A protein surface made mostly of strands poses an awkward chemical problem. A binder has to cover its nonpolar side chains while accommodating the charges and backbone groups that would otherwise face water. Here that surface belonged to an orphan protein from Glaciecola.

The target sequence, possibly one domain of the protein, was: MARKTALQTLLETHPNLVHSELCKVTSHVQREEDGWFVNTLLIVKSDVPFIFKRRKKYKNLESSVVNLTYYPEVKEIAGMEFETMKVVRIKVS

The starting design was a helical minibinder of 69 residues: SLTPRQKFAYFVAGDGLDGLRSRLRRNPRNRRARAMLEAIARLFRQYKAGRITAREFLRRVGEVLAYYQ

Predicted complex (target, then binder):
């Protein structure tokens, strides 16, 4: 039996997650909030933002290709609800 | 209707402004946060007026957010 990868384990324990490979990043905006760096990505063929937080600055991913594991999340911005994708795992291809 | 880049620009601007307004509520004398908010608000007005593209708006917003960290 082949050894399970960390990705396979994550997907098996969290069946609500979506995994997408070879996603091209067209825009990457990073801002600081309360000791975190909030990263917001625009992905080719998607019209919802992909969002993740890190304690340190993340490298600029514009024009990079990434593999993403994420789930949909509704976020309130200025009193309006926006569908977003919360990224729990990102790997640069 | 809005393109994906236009929806993204609107989200990024709103999210950034909400964060800066919260920072200023906690400390109204934060000159750095006020300068960032004013810069993004000016860029947003230029974008809404059609004077810059969504791509240029996102680039300049990203620069403001990176410069004043």
């Amino acid at each position: 039996m082949a050894r399970k990868t960390a990705l396979q384990t994550l997907l098996e324990t969290h069946p609500n997650l979506v995994h997408s490979e070879l996603c091209k990043v067209t825009s990457h905006v990073q801002r600081e909030e309360d000791g975190w760096f909030v990263n917001t990505l625009l992905i080719v063929k998607s019209d919802v933002p992909f969002i993740f937080k890190r304690r340190k600055k993340y490298k600029n991913l514009e024009s990079s290709v990434v593999n993403l594991t994420y789930y949909p999340e509704v976020k309130e911005i200025a009193g309006m609800e926006f569908e977003t994708m919360k990224v729990v795992r990102i790997k640069v291809s | 209707s809005l393109t994906p880049r236009q929806k993204f620009a609107y989200f990024v601007a709103g999210d950034g402004l909400d964060g800066l307004r919260s920072r200023l509520r906690r400390n109204p004398r934060n000159r750095r946060a006020r300068a960032m908010l004013e810069a993004i608000a000016r860029l947003f007005r230029q974008y809404k007026a059609g004077r810059i593209t969504a791509r240029e708006f996102l680039r300049r917003v990203g620069e403001v957010l990176a410069y004043y960290q």

Its first helix lay across the target's strands and neighbouring loops, with a small contribution from the third. Each step introduced mutations into the best binder so far, the parent sequence. All structures and effects on binding came from a model's predictions, and none was measured. Residues belong to the binder unless identified as the target's.

## Step 1: Position 12

Mutating valine 12 to alanine made predicted affinity much lower. Val12 had rested against target Val29, and with alanine the binder could not be placed reliably. Removing two methyl groups probably left a gap in the nonpolar packing.

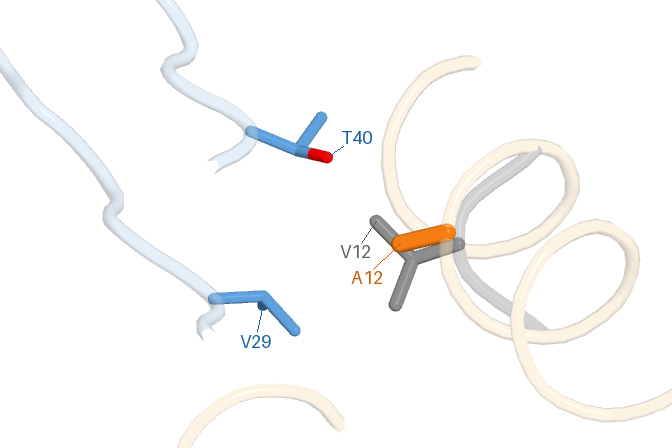
Valine 12 to alanine near target Val29 and Thr40, with the old side chain gray, the new one orange and target residues blue. Dashes in these pictures mark polar contacts in a single prediction; the text follows the consensus of the predictions, so the two can differ.

## Step 2: Position 7

Lysine 7 to glutamate gave a far poorer predicted binder. Lys7 had formed a salt bridge with target Asp47, and the variant had no convincing binding mode. Reversing the charge presumably turned attraction into repulsion.

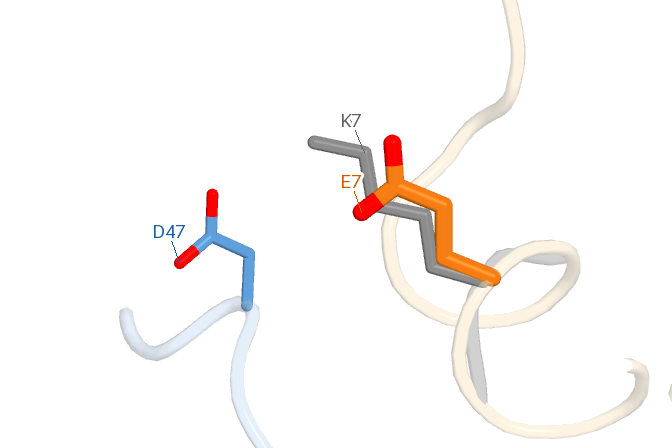
Lysine 7 to glutamate beside target Asp47.

## Step 3: Positions 8 and 46

Phenylalanine 8 to isoleucine, with glutamine 46 to alanine, underperformed badly in silico. Phe8 had covered target Ser27, Thr40, Leu41, Leu42 and Pro49, whereas Gln46, in the second helix, made no consistent contact. No dependable complex emerged. Losing the ring was the likelier cause, though this step could not separate the mutations.

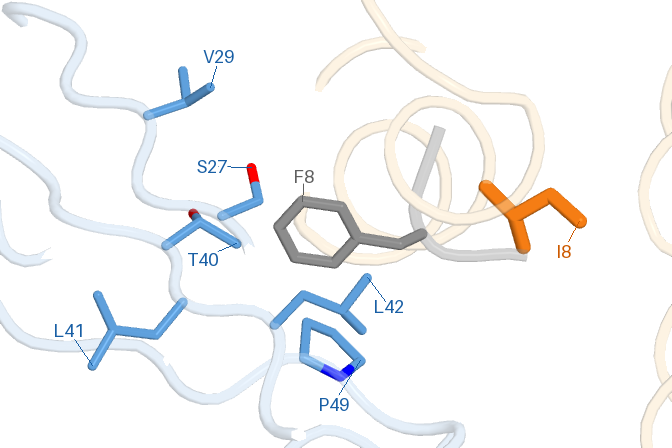
Phenylalanine 8 to isoleucine among target Ser27, Thr40, Leu42 and Pro49.

## Step 4: Position 19

With glycine 19 to alanine, predicted affinity was much higher. Both residues only grazed target Arg31, and although Phe11 gained a contact with target Lys75, the contacts hardly explained so large an effect. Alanine favors helices more than glycine does, so it may have steadied the first helix. This variant became the parent sequence.

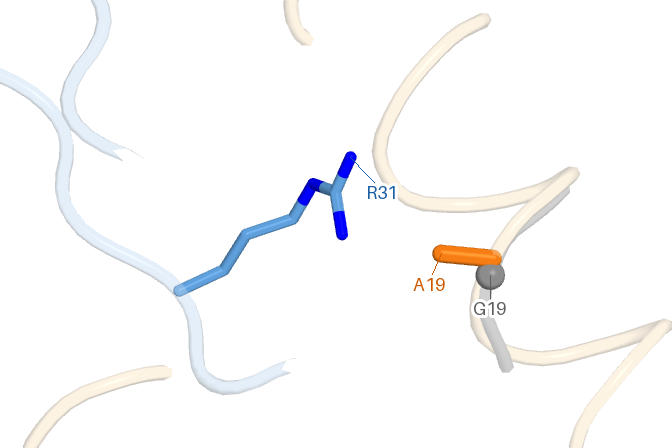
Glycine 19 to alanine near target Arg31.

## Step 5: Position 15

Changing aspartate 15 to tyrosine produced a much poorer predicted binder. In the parent sequence, Asp15 formed salt bridges with target Arg31 and Lys75. A bulky, neutral ring cannot make those pairings, which may be why the variant's placement became uncertain.

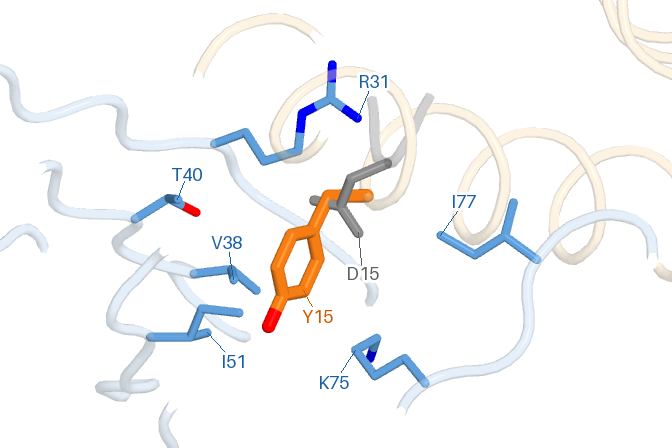
Aspartate 15 to tyrosine near target Arg31, Lys75 and Ile77.

## Step 6: Positions 62 and 65

Glycine 62 to asparagine, together with leucine 65 to tyrosine, outperformed the parent sequence in silico. Both positions lay in the third helix. Gly62 had made no lasting contact, but Asn62 hydrogen bonded to the backbone of target His28 and Gln30 and touched target Val29. Tyr65 kept leucine's contact with target Arg31 and also reached that valine.

Elsewhere, Arg23 gained a salt bridge with target Glu32, while Phe11 left target Lys75 and Asp18 lost its hydrogen bond to the backbone of target Ala78. An amide can both donate and accept hydrogen bonds, which plausibly suited this strand, but neither mutation could be credited alone. Both were carried forward.

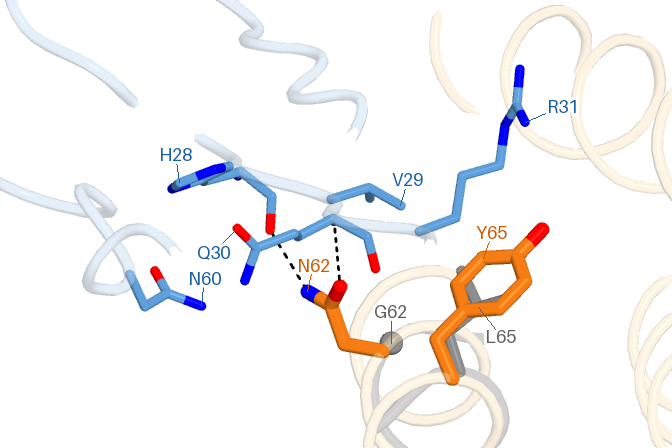
Glycine 62 to asparagine and leucine 65 to tyrosine along target His28, Val29, Gln30 and Arg31.

## Step 7: Position 65

Tyrosine 65 to phenylalanine left predicted affinity about the same. The ring still lay against target Val29 and Arg31 and added target Gln30, while Gln69 lost a contact with target Glu32. The hydroxyl seemed dispensable, but the parent sequence kept tyrosine.

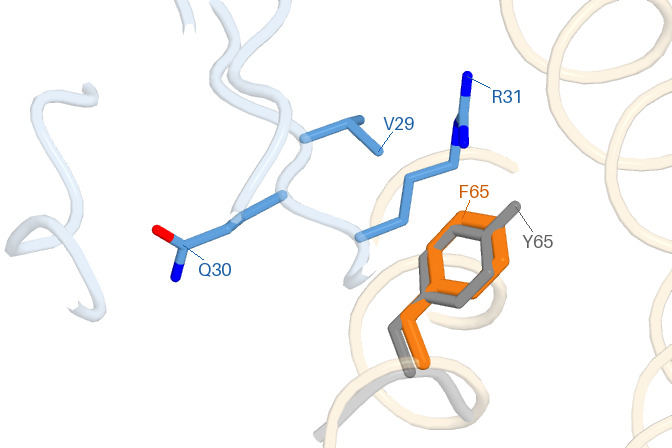
Tyrosine 65 to phenylalanine beside target Val29, Gln30 and Arg31.

## Step 8: Positions 18 and 61

Combining aspartate 18 to histidine with valine 61 to arginine lowered predicted affinity sharply. Asp18 had leaned on target Ile77, and Val61 had just brushed target Val29. The variant could not be positioned with confidence. A long, charged side chain may have crowded the interface at 61, although the histidine could also have been responsible.

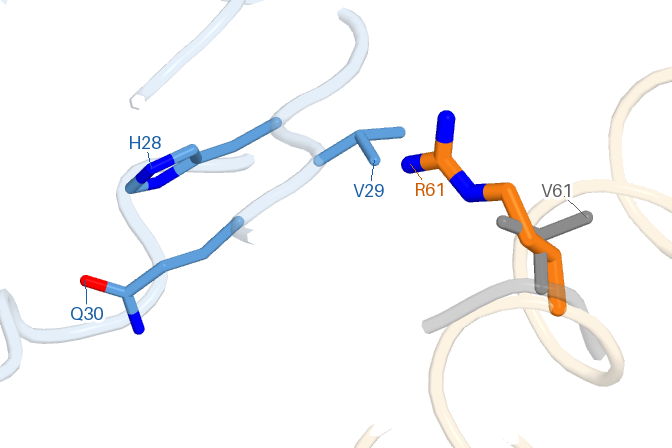
Valine 61 to arginine, overlaid on the parent sequence's pose, near target His28, Val29 and Gln30.

## Step 9: Positions 8 and 62

A variant carrying phenylalanine 8 to leucine and asparagine 62 to glutamate greatly underperformed in silico, yielding no reliable complex. It gave up both the ring beside target Leu42 and Pro49 and the amide that bonded to the target's backbone. Either loss might have sufficed.

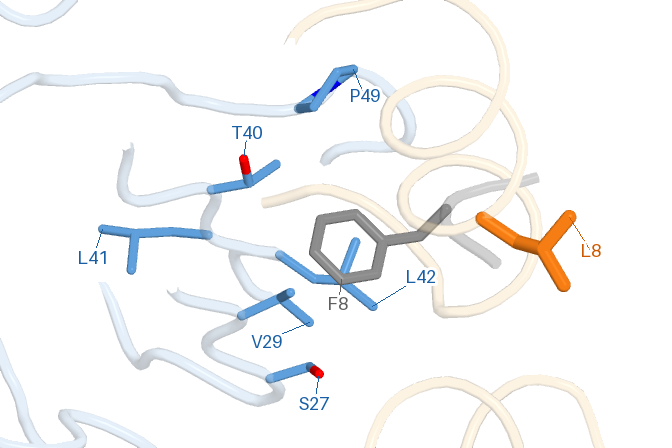
Phenylalanine 8 to leucine, overlaid on the parent sequence's pose, near target Thr40, Leu42 and Pro49.

## Step 10: Positions 11 and 69

Phenylalanine 11 to tyrosine, with glutamine 69 to tyrosine, gave a comparable predicted binder. Tyr11 kept the ring's contacts with target Thr40, Pro49, Ile51, Ile77, Phe82 and Thr84. At the chain's end, Gln69 had touched only target Glu32, and Tyr69 added target Arg31, Phe37 and Lys57. Asp18 also regained its hydrogen bond to target Ala78. The extra contacts brought no clear benefit, and neither mutation was kept.

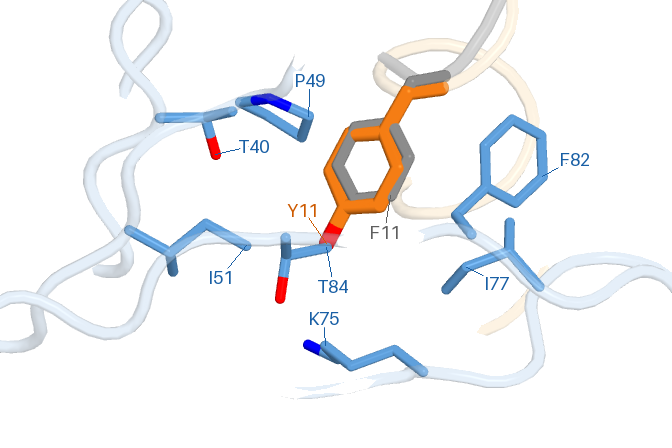
Phenylalanine 11 to tyrosine among target Pro49, Ile51, Ile77 and Phe82.

## Step 11: Positions 58 and 62

After leucine 58 to phenylalanine and asparagine 62 to aspartate, predicted affinity was far lower. Leu58 had skimmed target Ser27 and Val29, and Asn62 had bonded to that strand, but neither replacement held a steady contact. Arg5 also lost target Leu42, and Arg23 and Gln69 lost target Glu32. Aspartate, like glutamate earlier, adds a charge and lacks the amide's hydrogen bond donor. That offered one explanation, and the added bulk at 58 another.

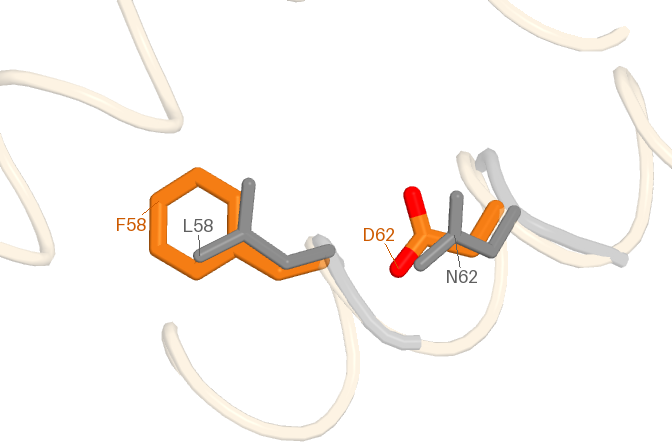
Leucine 58 to phenylalanine and asparagine 62 to aspartate, with the old binder overlaid on the new pose and no target residue near enough to draw.

## Step 12: Position 8

Phenylalanine 8 to isoleucine, now alone, made a far poorer predicted binder. The packing against target Ser27, Thr40, Leu41, Leu42 and Pro49 gave way to an uncertain arrangement. Being nonpolar was evidently insufficient, and the patch appeared to favor a broad, flat ring, consistent with both earlier variants here.

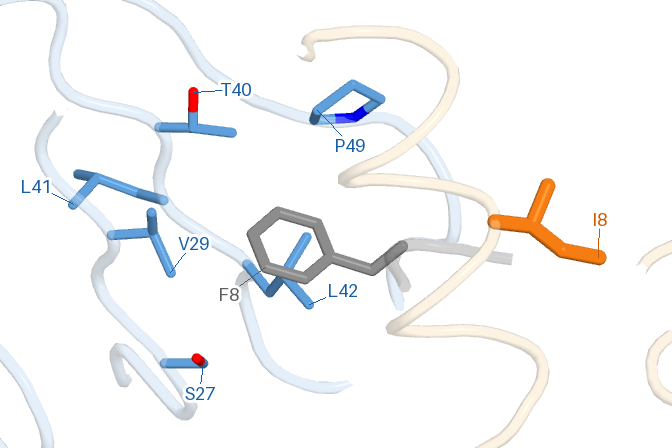
Phenylalanine 8 to isoleucine beside target Ser27, Leu41, Leu42 and Pro49.

## Step 13: Positions 23 and 65

Pairing arginine 23 to methionine with tyrosine 65 to leucine drove predicted affinity much lower. Arg23 had held target Glu32 through a salt bridge and a backbone hydrogen bond, while Tyr65 had covered target Val29 and Arg31. No trustworthy binding mode remained. Leucine had served at 65 in earlier designs, which cast suspicion on the loss of arginine without isolating it.

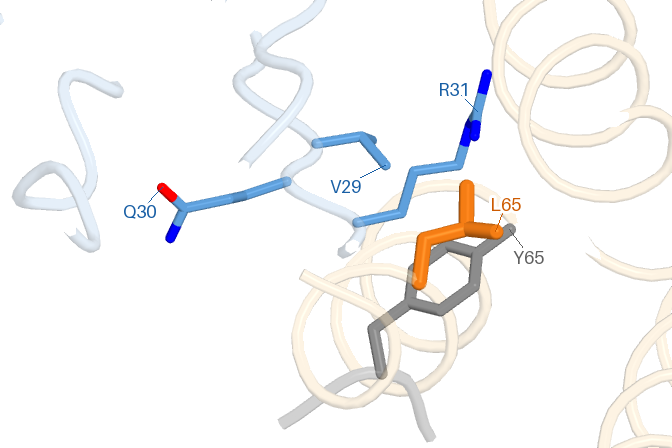
Tyrosine 65 to leucine, overlaid on the parent sequence's pose, near target Val29, Gln30 and Arg31.

## Step 14: Position 11

On its own, phenylalanine 11 to tyrosine roughly matched the parent sequence in silico. The ring met the same target residues, and Asp18 again bonded to the backbone of target Ala78. The site seemed to accommodate a hydroxyl without rewarding it, and Phe11 stayed.

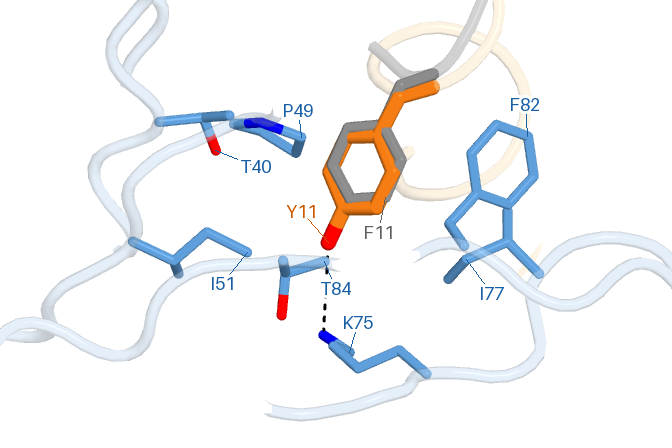
Phenylalanine 11 to tyrosine near target Thr40, Ile51, Phe82 and Thr84.

## Step 15: Position 11

Phenylalanine 11 to lysine underperformed severely in silico. The ring had nestled among target Pro49, Ile51, Ile77 and Phe82, and with lysine there was no credible placement. Burying a charge in such nonpolar surroundings was probably costly, as was losing the ring.

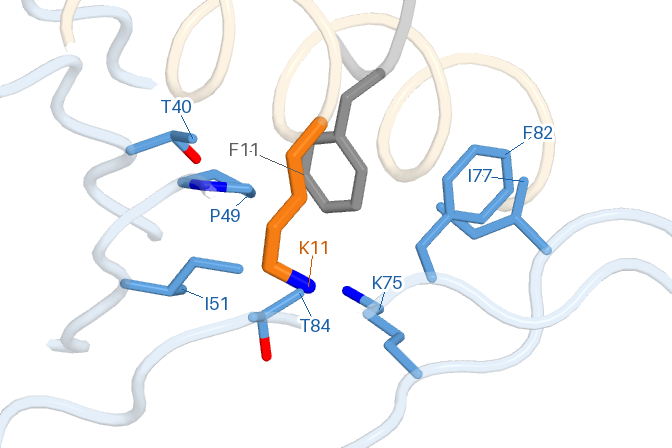
Phenylalanine 11 to lysine, overlaid on the parent sequence's pose, near target Ile51, Lys75, Ile77 and Phe82.

## Step 16: Position 15

With aspartate 15 to proline, predicted affinity was far lower. The carboxylate that had paired with target Arg31 and Lys75 was gone, and the complex was poorly defined. Proline may also have distorted the helix, but lost charge was the explanation shared with tyrosine.

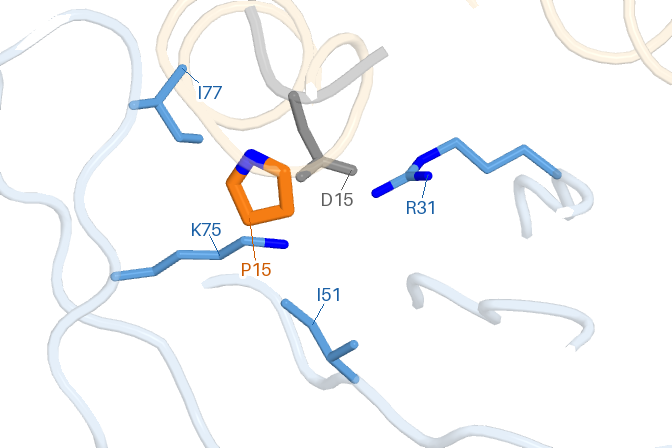
Aspartate 15 to proline, overlaid on the parent sequence's pose, near target Arg31 and Lys75.

## Step 17: Positions 5 and 18

Arginine 5 to methionine, plus aspartate 18 to phenylalanine, made little difference to predicted affinity. Met5 touched target Leu42 as arginine had, and Phe18 kept the contact with target Ile77 while adding target Ala78. Neither original charge appeared essential, and the parent sequence stood.

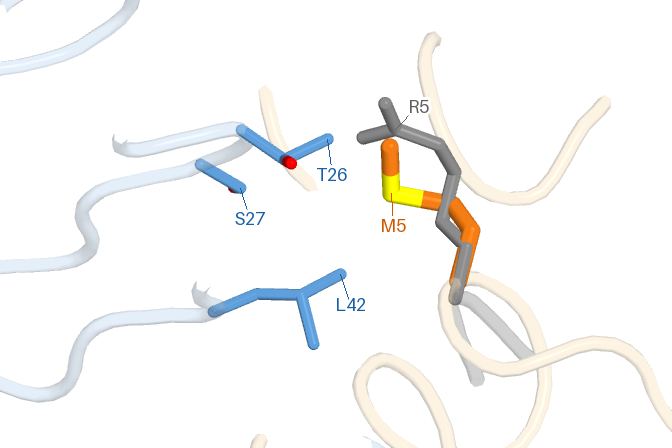
Arginine 5 to methionine near target Thr26, Ser27 and Leu42.

## Step 18: Position 11

Mutating phenylalanine 11 to glutamine yielded a much poorer predicted binder. Of the ring's partners, Gln11 retained only target Pro49. Arg5 also lost target Leu42, and Lys7 lost its packing and salt bridge with target Asp47. Since glutamine is neutral, the missing ring probably mattered in the lysine variant too.

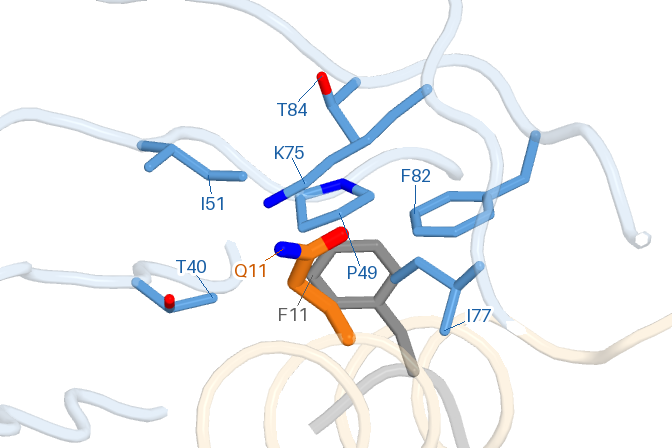
Phenylalanine 11 to glutamine with target Pro49, Ile51, Ile77 and Phe82.

## Step 19: Position 16

Glycine 16 to serine performed about as well as the parent sequence in silico. Either residue made only glancing contact with target Arg31, though Phe11 picked up target Lys75. That same contact had appeared with Ala19, so it seemed unlikely to explain the earlier gain. Serine was not kept.

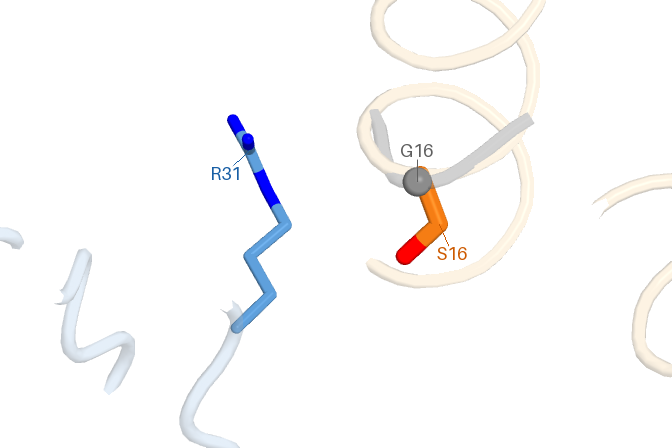
Glycine 16 to serine near target Arg31.

## What the predictions favored

The best design came from step 6 and carried glycine 19 to alanine, glycine 62 to asparagine and leucine 65 to tyrosine. It was a far better predicted binder than the starting design, with a confidently modelled interface.

Its sequence was: SLTPRQKFAYFVAGDGLDALRSRLRRNPRNRRARAMLEAIARLFRQYKAGRITAREFLRRVNEVYAYYQ

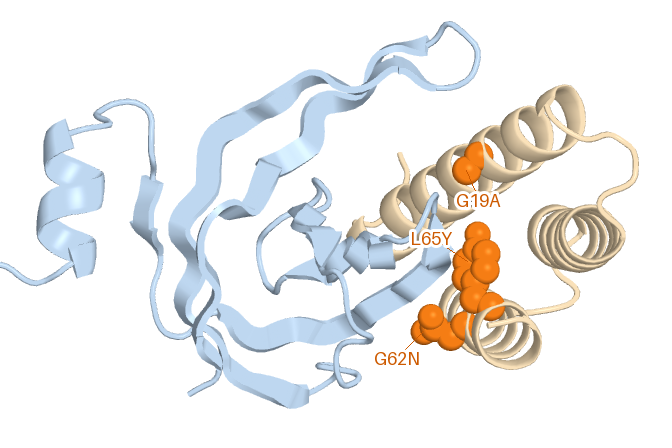
The whole final complex, with the target pale blue, the binder pale orange and side chains that differ from the start as orange spheres.

The predictions favored a nonpolar core on the first helix: phenylalanine at 8 over target Leu42 and Pro49, phenylalanine or tyrosine at 11 among target Ile51, Ile77 and Phe82, and valine at 12 against target Val29. Around it they favored complementary charges, with Lys7 facing target Asp47, Asp15 pairing with target Arg31 and Lys75, and probably Arg23 at target Glu32. Alanine was preferred to glycine at 19, perhaps for helix stability. On the third helix, they favored asparagine at 62, bonding to the target's backbone, in combination with an aromatic ring at 65.

Positions 5, 16, 18 and 69 allowed some variation, but extra contacts alone did not ensure higher predicted affinity. The predictions argued against removing the rings at 8 and 11, shrinking Val12, reversing the charge at 7 or losing it at 15, and, less certainly, placing an acid at 62 or arginine at 61.